# Fitting a nanobody to a protein disulfide-isomerase

A surface that mixes hydrocarbon with charge poses a double problem: a binder must cover the nonpolar groups without stranding the charged ones. The site studied here, on a protein disulfide-isomerase from Pirellulaceae (possibly one domain of it), placed leucine, isoleucine and tryptophan among basic and acidic side chains. All structures and binding outcomes below were computed, and none came from an experiment.

Target sequence: MTWHRTLRAGWQEARRRNVPMVIYISTDHCVYCDAMKRDTWCDETVEQRVSQDFVAILLTPQENQATLGRIDVSAYPTTLIGVPEGKIVGHRTGYQPAAAVHQFLSEALKR

Starting nanobody (VHH): QVQLVESGGGLVQPGRSLRLSCAASGYTFSPLYMAWYRQAPGKQRELVASILDFDLAYYADSVKGRFTISRDNGKNTVYLQMNSLKPEDTAVYYCNVGDKDYWGQGTQVTVSS

The predicted pose of the binder on its target:
Amino acid sequence: MTWHRTLRAGWQEARRRNVPMVIYISTDHCVYCDAMKRDTWCDETVEQRVSQDFVAILLTPQENQATLGRIDVSAYPTTLIGVPEGKIVGHRTGYQPAAAVHQFLSEALKR
Amino acid sequence: QVQLVESGGGLVQPGRSLRLSCAASGYTFSPLYMAWYRQAPGKQRELVASILDFDLAYYADSVKGRFTISRDNGKNTVYLQMNSLKPEDTAVYYCNVGDKDYWGQGTQVTVSS
Repeated sequence: MTWHRTLRAGWQEARRRNVPMVIYISTDHCVYCDAMKRDTWCDETVEQRVSQDFVAILLTPQENQATLGRIDVSAYPTTLIGVPEGKIVGHRTGYQPAAAVHQFLSEALKR
Repeated sequence: QVQLVESGGGLVQPGRSLRLSCAASGYTFSPLYMAWYRQAPGKQRELVASILDFDLAYYADSVKGRFTISRDNGKNTVYLQMNSLKPEDTAVYYCNVGDKDYWGQGTQVTVSS
């Protein structure tokens, strides 16, 4: 699974493929971020679904300070869902196991 | 509390131009997503153009090459430059900003001979 490291690169790809974005917001020295990376983003079914149906974007305050200044990030990790037109339609703060991410992906796109 | 004020609409002849503005207040930072939608009588509201934090923009096929979306982050304002207007562009235009369903009152654009 390929993680785009900027919103620009990820949104360009999402527009090209006409698919939604999964935007994962993580930081250094974050126990729950490390756990979600290990448990959720390495889960075979999550990885397959995201690779096939989404563009994956990883943002951190260390690399993406300007972009994250325009997003209401109250805690790490945070996961967003965006449609190809750019609107954010899903926002969840905190650790999510694989089952919760599957539900989140489905619910955000229904709206 | 977010408030959106659209302006710049009017009655114009086909082929002319209009520039719409939408000032957003109630944000403590410039929001990531800004967009223009329109709604013609008896039709559903449709996305016209959107812009994220950067100069990258999305346009509906019906307006590509004629409309340009832009933003001024210092004023929390989004603009829509509408060139080569057609009667089919007649609608109430609404701005939408951020990740919430905040909508203004809209501004009427009427393109007629």

Numbering runs sequentially along each chain and follows no antibody scheme. In the starting model, the binder's CDR1 lay against target Arg70–Asp72 and Gly86–Ile88, CDR2 met the helix bearing target Leu7, Arg8, Trp11 and Arg15, and CDR3 reached target Lys87. Each variant was built from the running best and compared with it.

## Variant 1

With F29K/P31T/A57T, predicted binding was stronger. In CDR1, Lys29 kept only Phe29's contact with target Asp72, while Thr31 formed a backbone-to-backbone hydrogen bond with target Arg70, which proline had merely grazed. In CDR2, the backbone of Thr57 bonded to target Arg15. Binder Ser30 and Asp53 also gained hydrogen bonds, to the target's Arg70 backbone and Thr67 respectively.

Replacing proline frees a backbone NH and may have helped the loop settle, but no substitution could be credited alone. All three were carried forward.

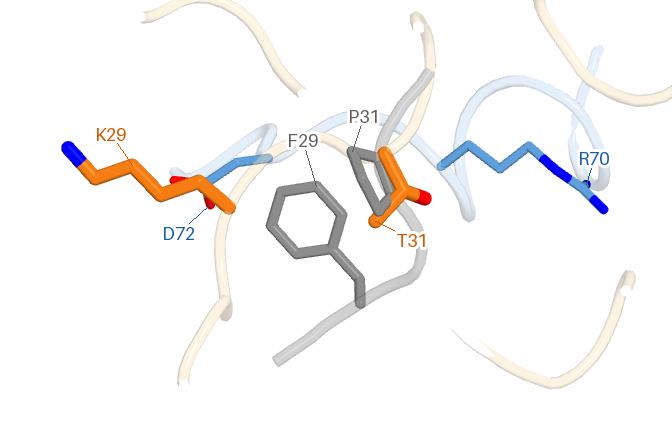
F29K and P31T beside target Arg70 and Asp72, the old binder laid onto the new pose, with old side chains gray, new ones orange and target residues blue. Only one of the repeated predictions is pictured each time, with dashes for its possible hydrogen bonds; only those that persist from model to model count as bonds in the text.

## Variant 2

Y33N/Y58N/D99E made a far poorer predicted binder, with no reliable placement on the target. Binder Tyr33 had covered target Gly86 and Lys87, Tyr58 had rested on target Trp11, Arg15 and Glu85, and Asp99 in CDR3 had hydrogen-bonded to target His91. Losing two broad rings plausibly cost packing, although the longer acid may also have contributed.

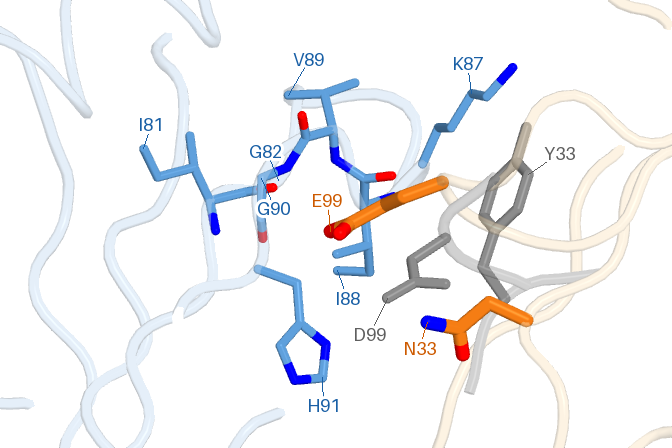
Y33N and D99E laid onto the earlier pose, near target Lys87, Ile88 and His91.

## Variant 3

Y33H/T57P/D99I was predicted to destabilize the complex severely, and no credible pose emerged. Histidine offered a smaller ring to target Gly86 and Lys87, proline constrained a backbone that had bonded to target Arg15, and isoleucine could not hydrogen-bond through its side chain to target His91. These effects could not be separated.

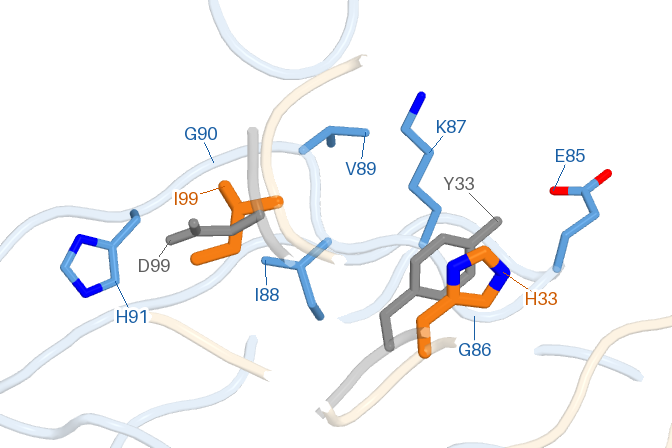
Y33H and D99I near target Gly86, Lys87, Ile88 and His91.

## Variant 4

Predicted binding was much weaker for L32I/S50L/Y58R, whose position on the target was uncertain. Binder Leu32 had packed against target Leu7, Ile71 and Ile88, where isoleucine's earlier branch might fit badly. S50L removed a hydroxyl bonded to the target's Glu85 backbone, and Y58R introduced positive charge near target Arg15. Any of these could have been responsible.

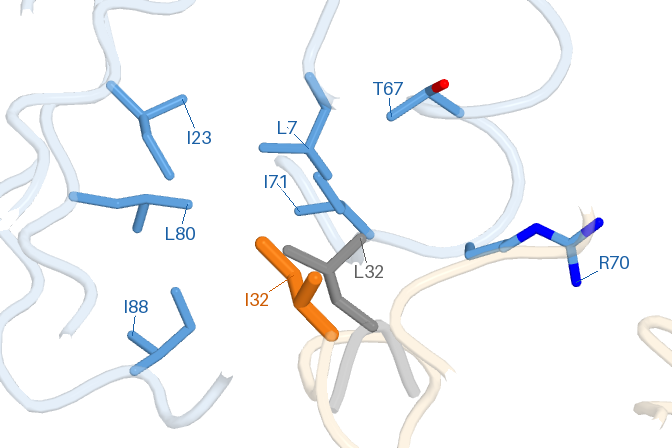
L32I among target Leu7, Ile71, Leu80 and Ile88.

## Variant 5

Y33D alone gave a far poorer predicted binder that lacked a dependable pose. An acid might seem suited to target Lys87, but a lysine also has a hydrocarbon stem, and neighboring Gly86 leaves its backbone exposed. The tyrosine ring probably covered this surface in a way that a short carboxylate could not.

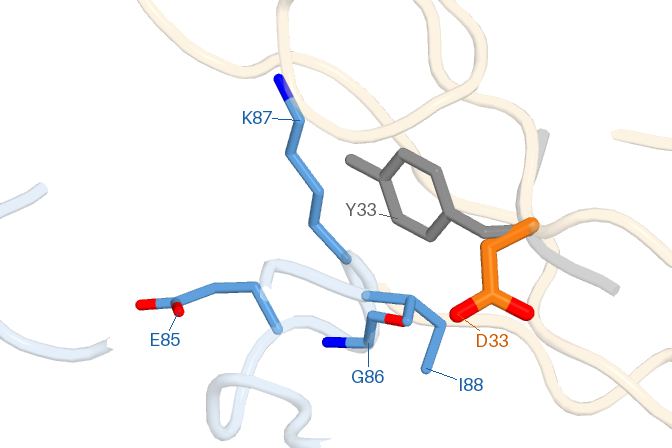
Y33D laid onto the earlier pose, beside target Glu85 through Ile88.

## Variant 6

T28I/L52F/D99I was predicted to stabilize the complex. In CDR2, Phe52 retained leucine's contacts with target Leu7, Trp11 and Gly86 and extended to Met21 and Ile88, suggesting that the larger side chain filled spare nonpolar space. Binder Ile99 packed on target Ile88 and His91, giving up aspartate's hydrogen bond. Position 28 had no consistent contact before or after.

Binder Tyr27 gained packing on target Asp72, while the hydrogen bonds from binder Ser30 and Thr57 disappeared. The trio entered the running best with individual contributions unresolved. D99I, also present in variant 3, was evidently acceptable in this setting.

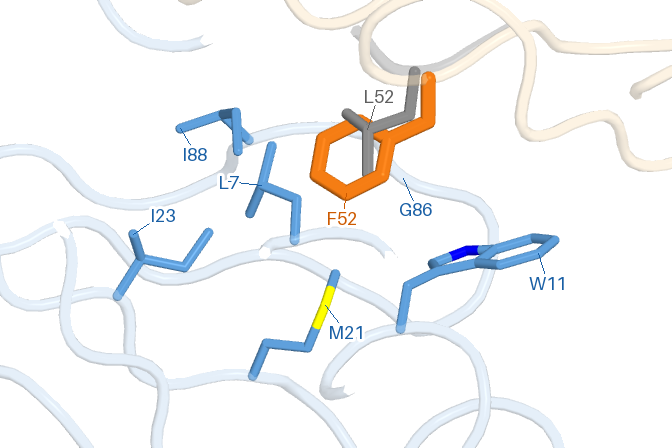
L52F among target Leu7, Trp11, Met21, Ile23, Gly86 and Ile88.

## Variant 7

F54I produced a better predicted binder. Phe54 in CDR2 had packed on target Ala66, Thr67 and Arg70, whereas isoleucine only brushed Arg70. Meanwhile, binder Asp53 gained a salt bridge to that arginine, and binder Arg71 stopped packing against it. Removing the ring may have let the target arginine find a more suitable partner. The substitution was kept.

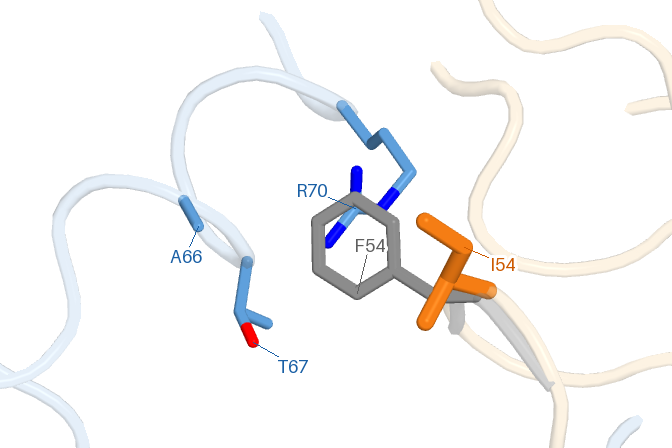
F54I near target Ala66, Thr67 and Arg70.

## Variant 8

D55R was predicted to destabilize the complex greatly, leaving no trustworthy pose. Asp55 in CDR2 had formed a salt bridge with target Arg8. Reversing its charge removed that attraction and probably replaced it with repulsion.

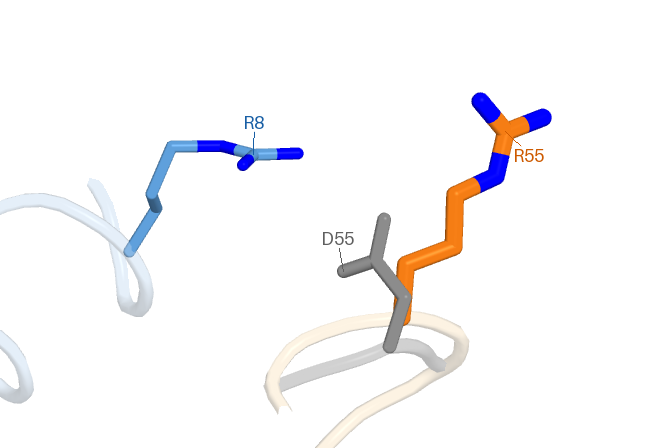
D55R beside target Arg8.

## Variant 9

With L32P, predicted binding fell sharply and the nanobody could not be placed with confidence. In the running best, Leu32 packed on target Ile71. Proline has less reach and restricts the backbone, so it may have both lost this contact and distorted CDR1.

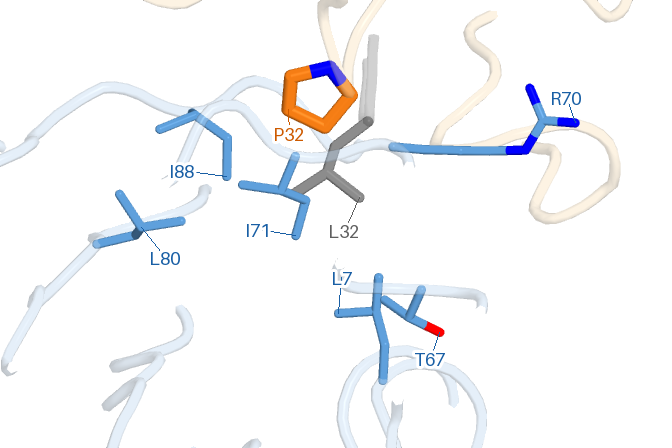
L32P near target Leu7, Arg70, Ile71 and Ile88.

## Variant 10

L32Q/Y33E/L56S was a much poorer predicted binder, without a convincing pose. Polar groups replaced binder side chains that had packed on target Ile71 (Leu32), Gly86 and Lys87 (Tyr33), and Arg8 and Trp11 (Leu56). Lost nonpolar coverage was a likely cause, though it could not be assigned to one position.

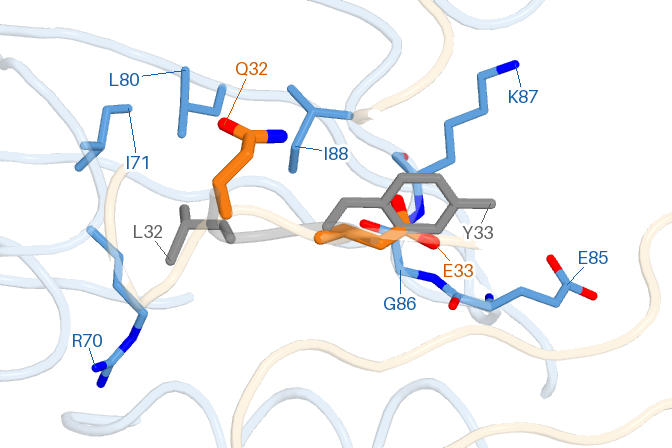
Y33E and L32Q laid onto the earlier pose, near target Ile71, Gly86 and Lys87.

## Variant 11

T57I left predicted binding essentially unchanged. Both side chains made only glancing contact with target Trp11, so the added hydrocarbon apparently had little to cover. CDR1 contacts shifted around target Arg70, Asp72 and Ile88 without net benefit, and the running best retained threonine.

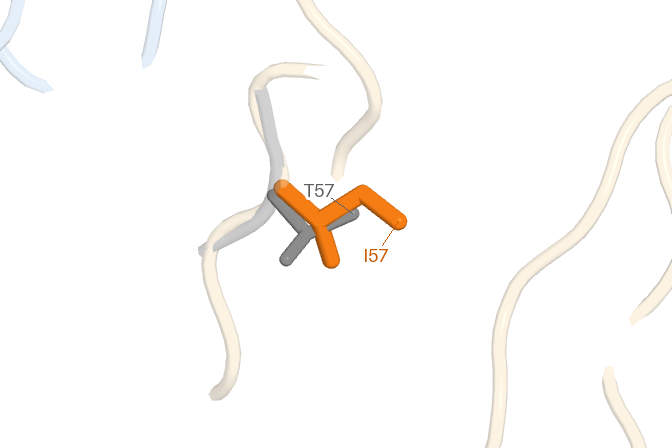
T57I, with no target residue close enough to be drawn.

## Variant 12

For K29N/Y33R/N96D, predicted binding was far weaker and no pose was well supported. Binder Lys29 had bonded to the target's Asp72 backbone and packed on His91, while Asn96 in CDR3 had scarcely reached target Lys87. Y33R exchanged the ring over that lysine for a like charge. This made it a plausible cause, but it was not isolated.

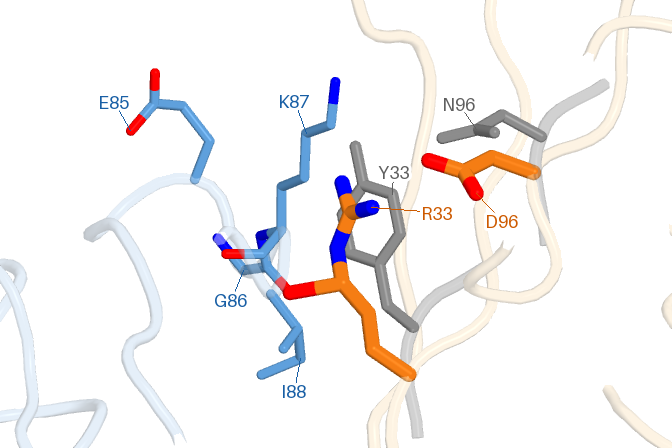
Y33R and N96D beside target Glu85 through Ile88.

## Variant 13

S50N/D53Q/D55F was predicted to destabilize the complex markedly, and its geometry was unresolved. It removed the binder acids paired with target Arg70 and Arg8, and enlarged the serine bonded to the target's Glu85 backbone. Glutamine can still form hydrogen bonds, but neither it nor phenylalanine balances an arginine's charge, which may explain the loss.

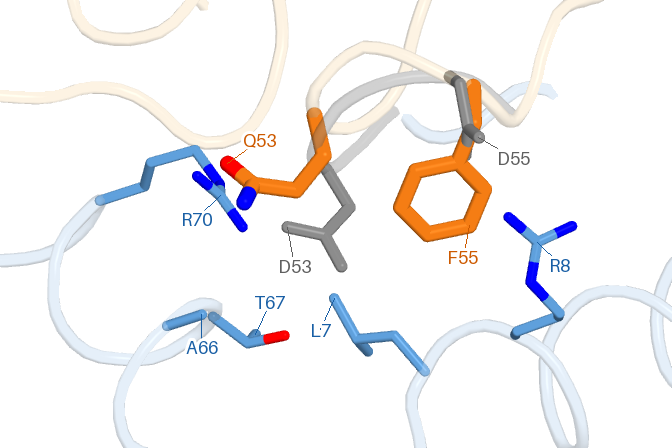
D53Q and D55F laid onto the earlier pose, near target Arg8, Thr67 and Arg70.

## Variant 14

Y27R made about as good a predicted binder as the running best. Tyr27 in CDR1 had packed on and hydrogen-bonded to target Asp72, yet arginine found no lasting contact despite its complementary charge. Binder Lys29 now packed on Asp72 and Leu32 on target Ile88, perhaps compensating. The substitution was not adopted.

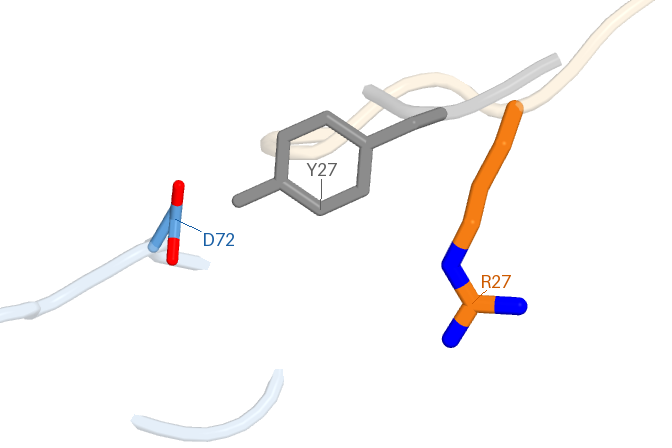
Y27R near target Asp72.

## Variant 15

L32N made predicted binding much weaker, with no secure pose. Asparagine resembles leucine in shape but put a polar amide where hydrocarbon had met target Ile71. Together with the proline result, this suggested that the position needed both nonpolar character and leucine's reach.

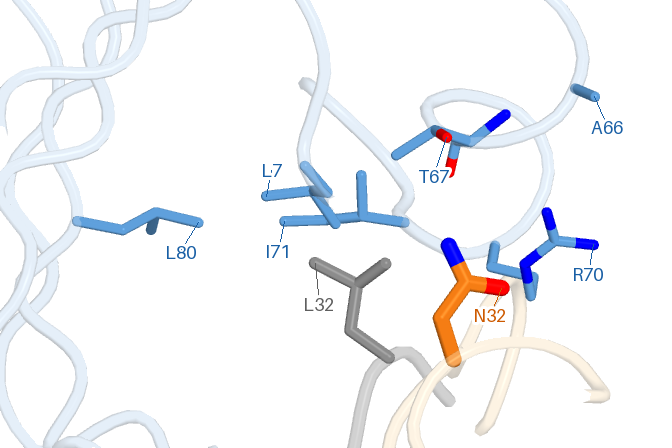
L32N laid onto the earlier pose, near target Leu7, Ile71 and Leu80.

## Variant 16

Y27N/L56V/Y58F yielded a far poorer predicted binder, for which no reliable arrangement was found. Asparagine replaced the ring on target Asp72, valine shortened the side chain against target Arg8 and Trp11, and phenylalanine removed a hydroxyl near target Arg15 and Glu85. The tolerance of Y27R cast some suspicion on the two CDR2 substitutions, but the contacts did not explain so large a loss.

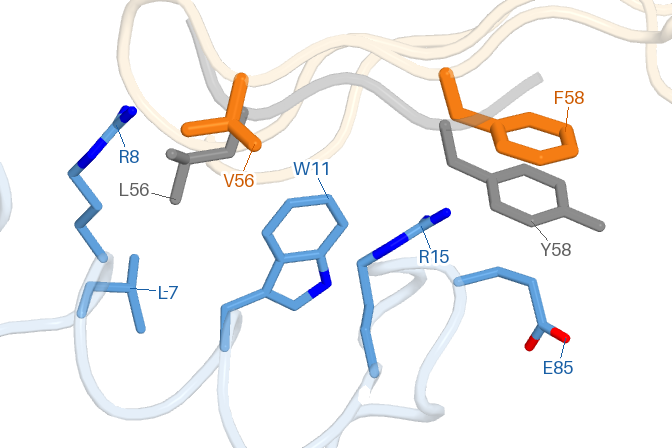
L56V and Y58F near target Arg8, Trp11, Arg15 and Glu85.

## The resulting design

Variant 7 was the best overall, carrying T28I/F29K/P31T/L52F/F54I/A57T/D99I. Its predicted binding was far stronger than that of the starting nanobody, although confidence in the modelled interface was only moderate.

Final sequence: QVQLVESGGGLVQPGRSLRLSCAASGYIKSTLYMAWYRQAPGKQRELVASIFDIDLTYYADSVKGRFTISRDNGKNTVYLQMNSLKPEDTAVYYCNVGIKDYWGQGTQVTVSS

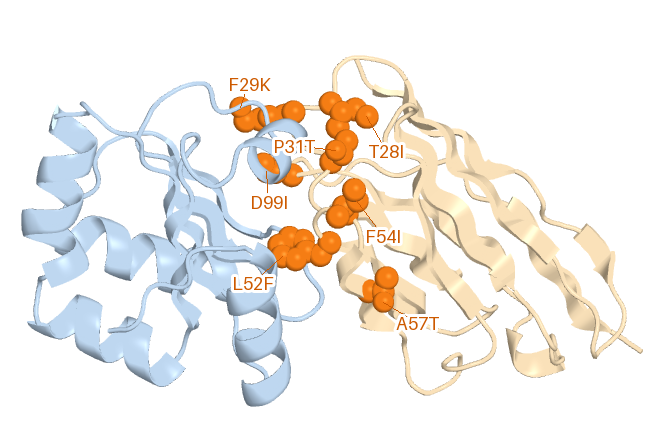
The whole final complex, with the target pale blue, the binder pale orange and side chains that differ from the start as orange spheres.

## What the target asks of a binder

The predictions favored a nonpolar center, with binder Leu32 against target Ile71 and Tyr33 over target Gly86 and Lys87. Every variant altering either position fared much worse, including single substitutions at each. Phe52 among target Leu7, Trp11, Met21 and Ile88, and Ile99 on target Ile88 and His91, extended this surface, though their support came from a combined variant.

Around that center, the models favored binder acids facing target bases: Asp55 with Arg8, Asp53 with Arg70 and, untested by substitution, Asp101 with Lys87. They also retained binder Lys29 and Thr31 bonded to the target backbone at Asp72 and Arg70, a small hydroxyl at position 50, and packing by Leu56 and Tyr58, none of which was tested singly. Positions 27 and 57 each tolerated a replacement.

The predictions argued against proline or polar groups at binder position 32, trading the ring at 33 for a charge, and placing a positive charge at 55. At position 54 they preferred isoleucine to phenylalanine, apparently because less packing there left room for a salt bridge.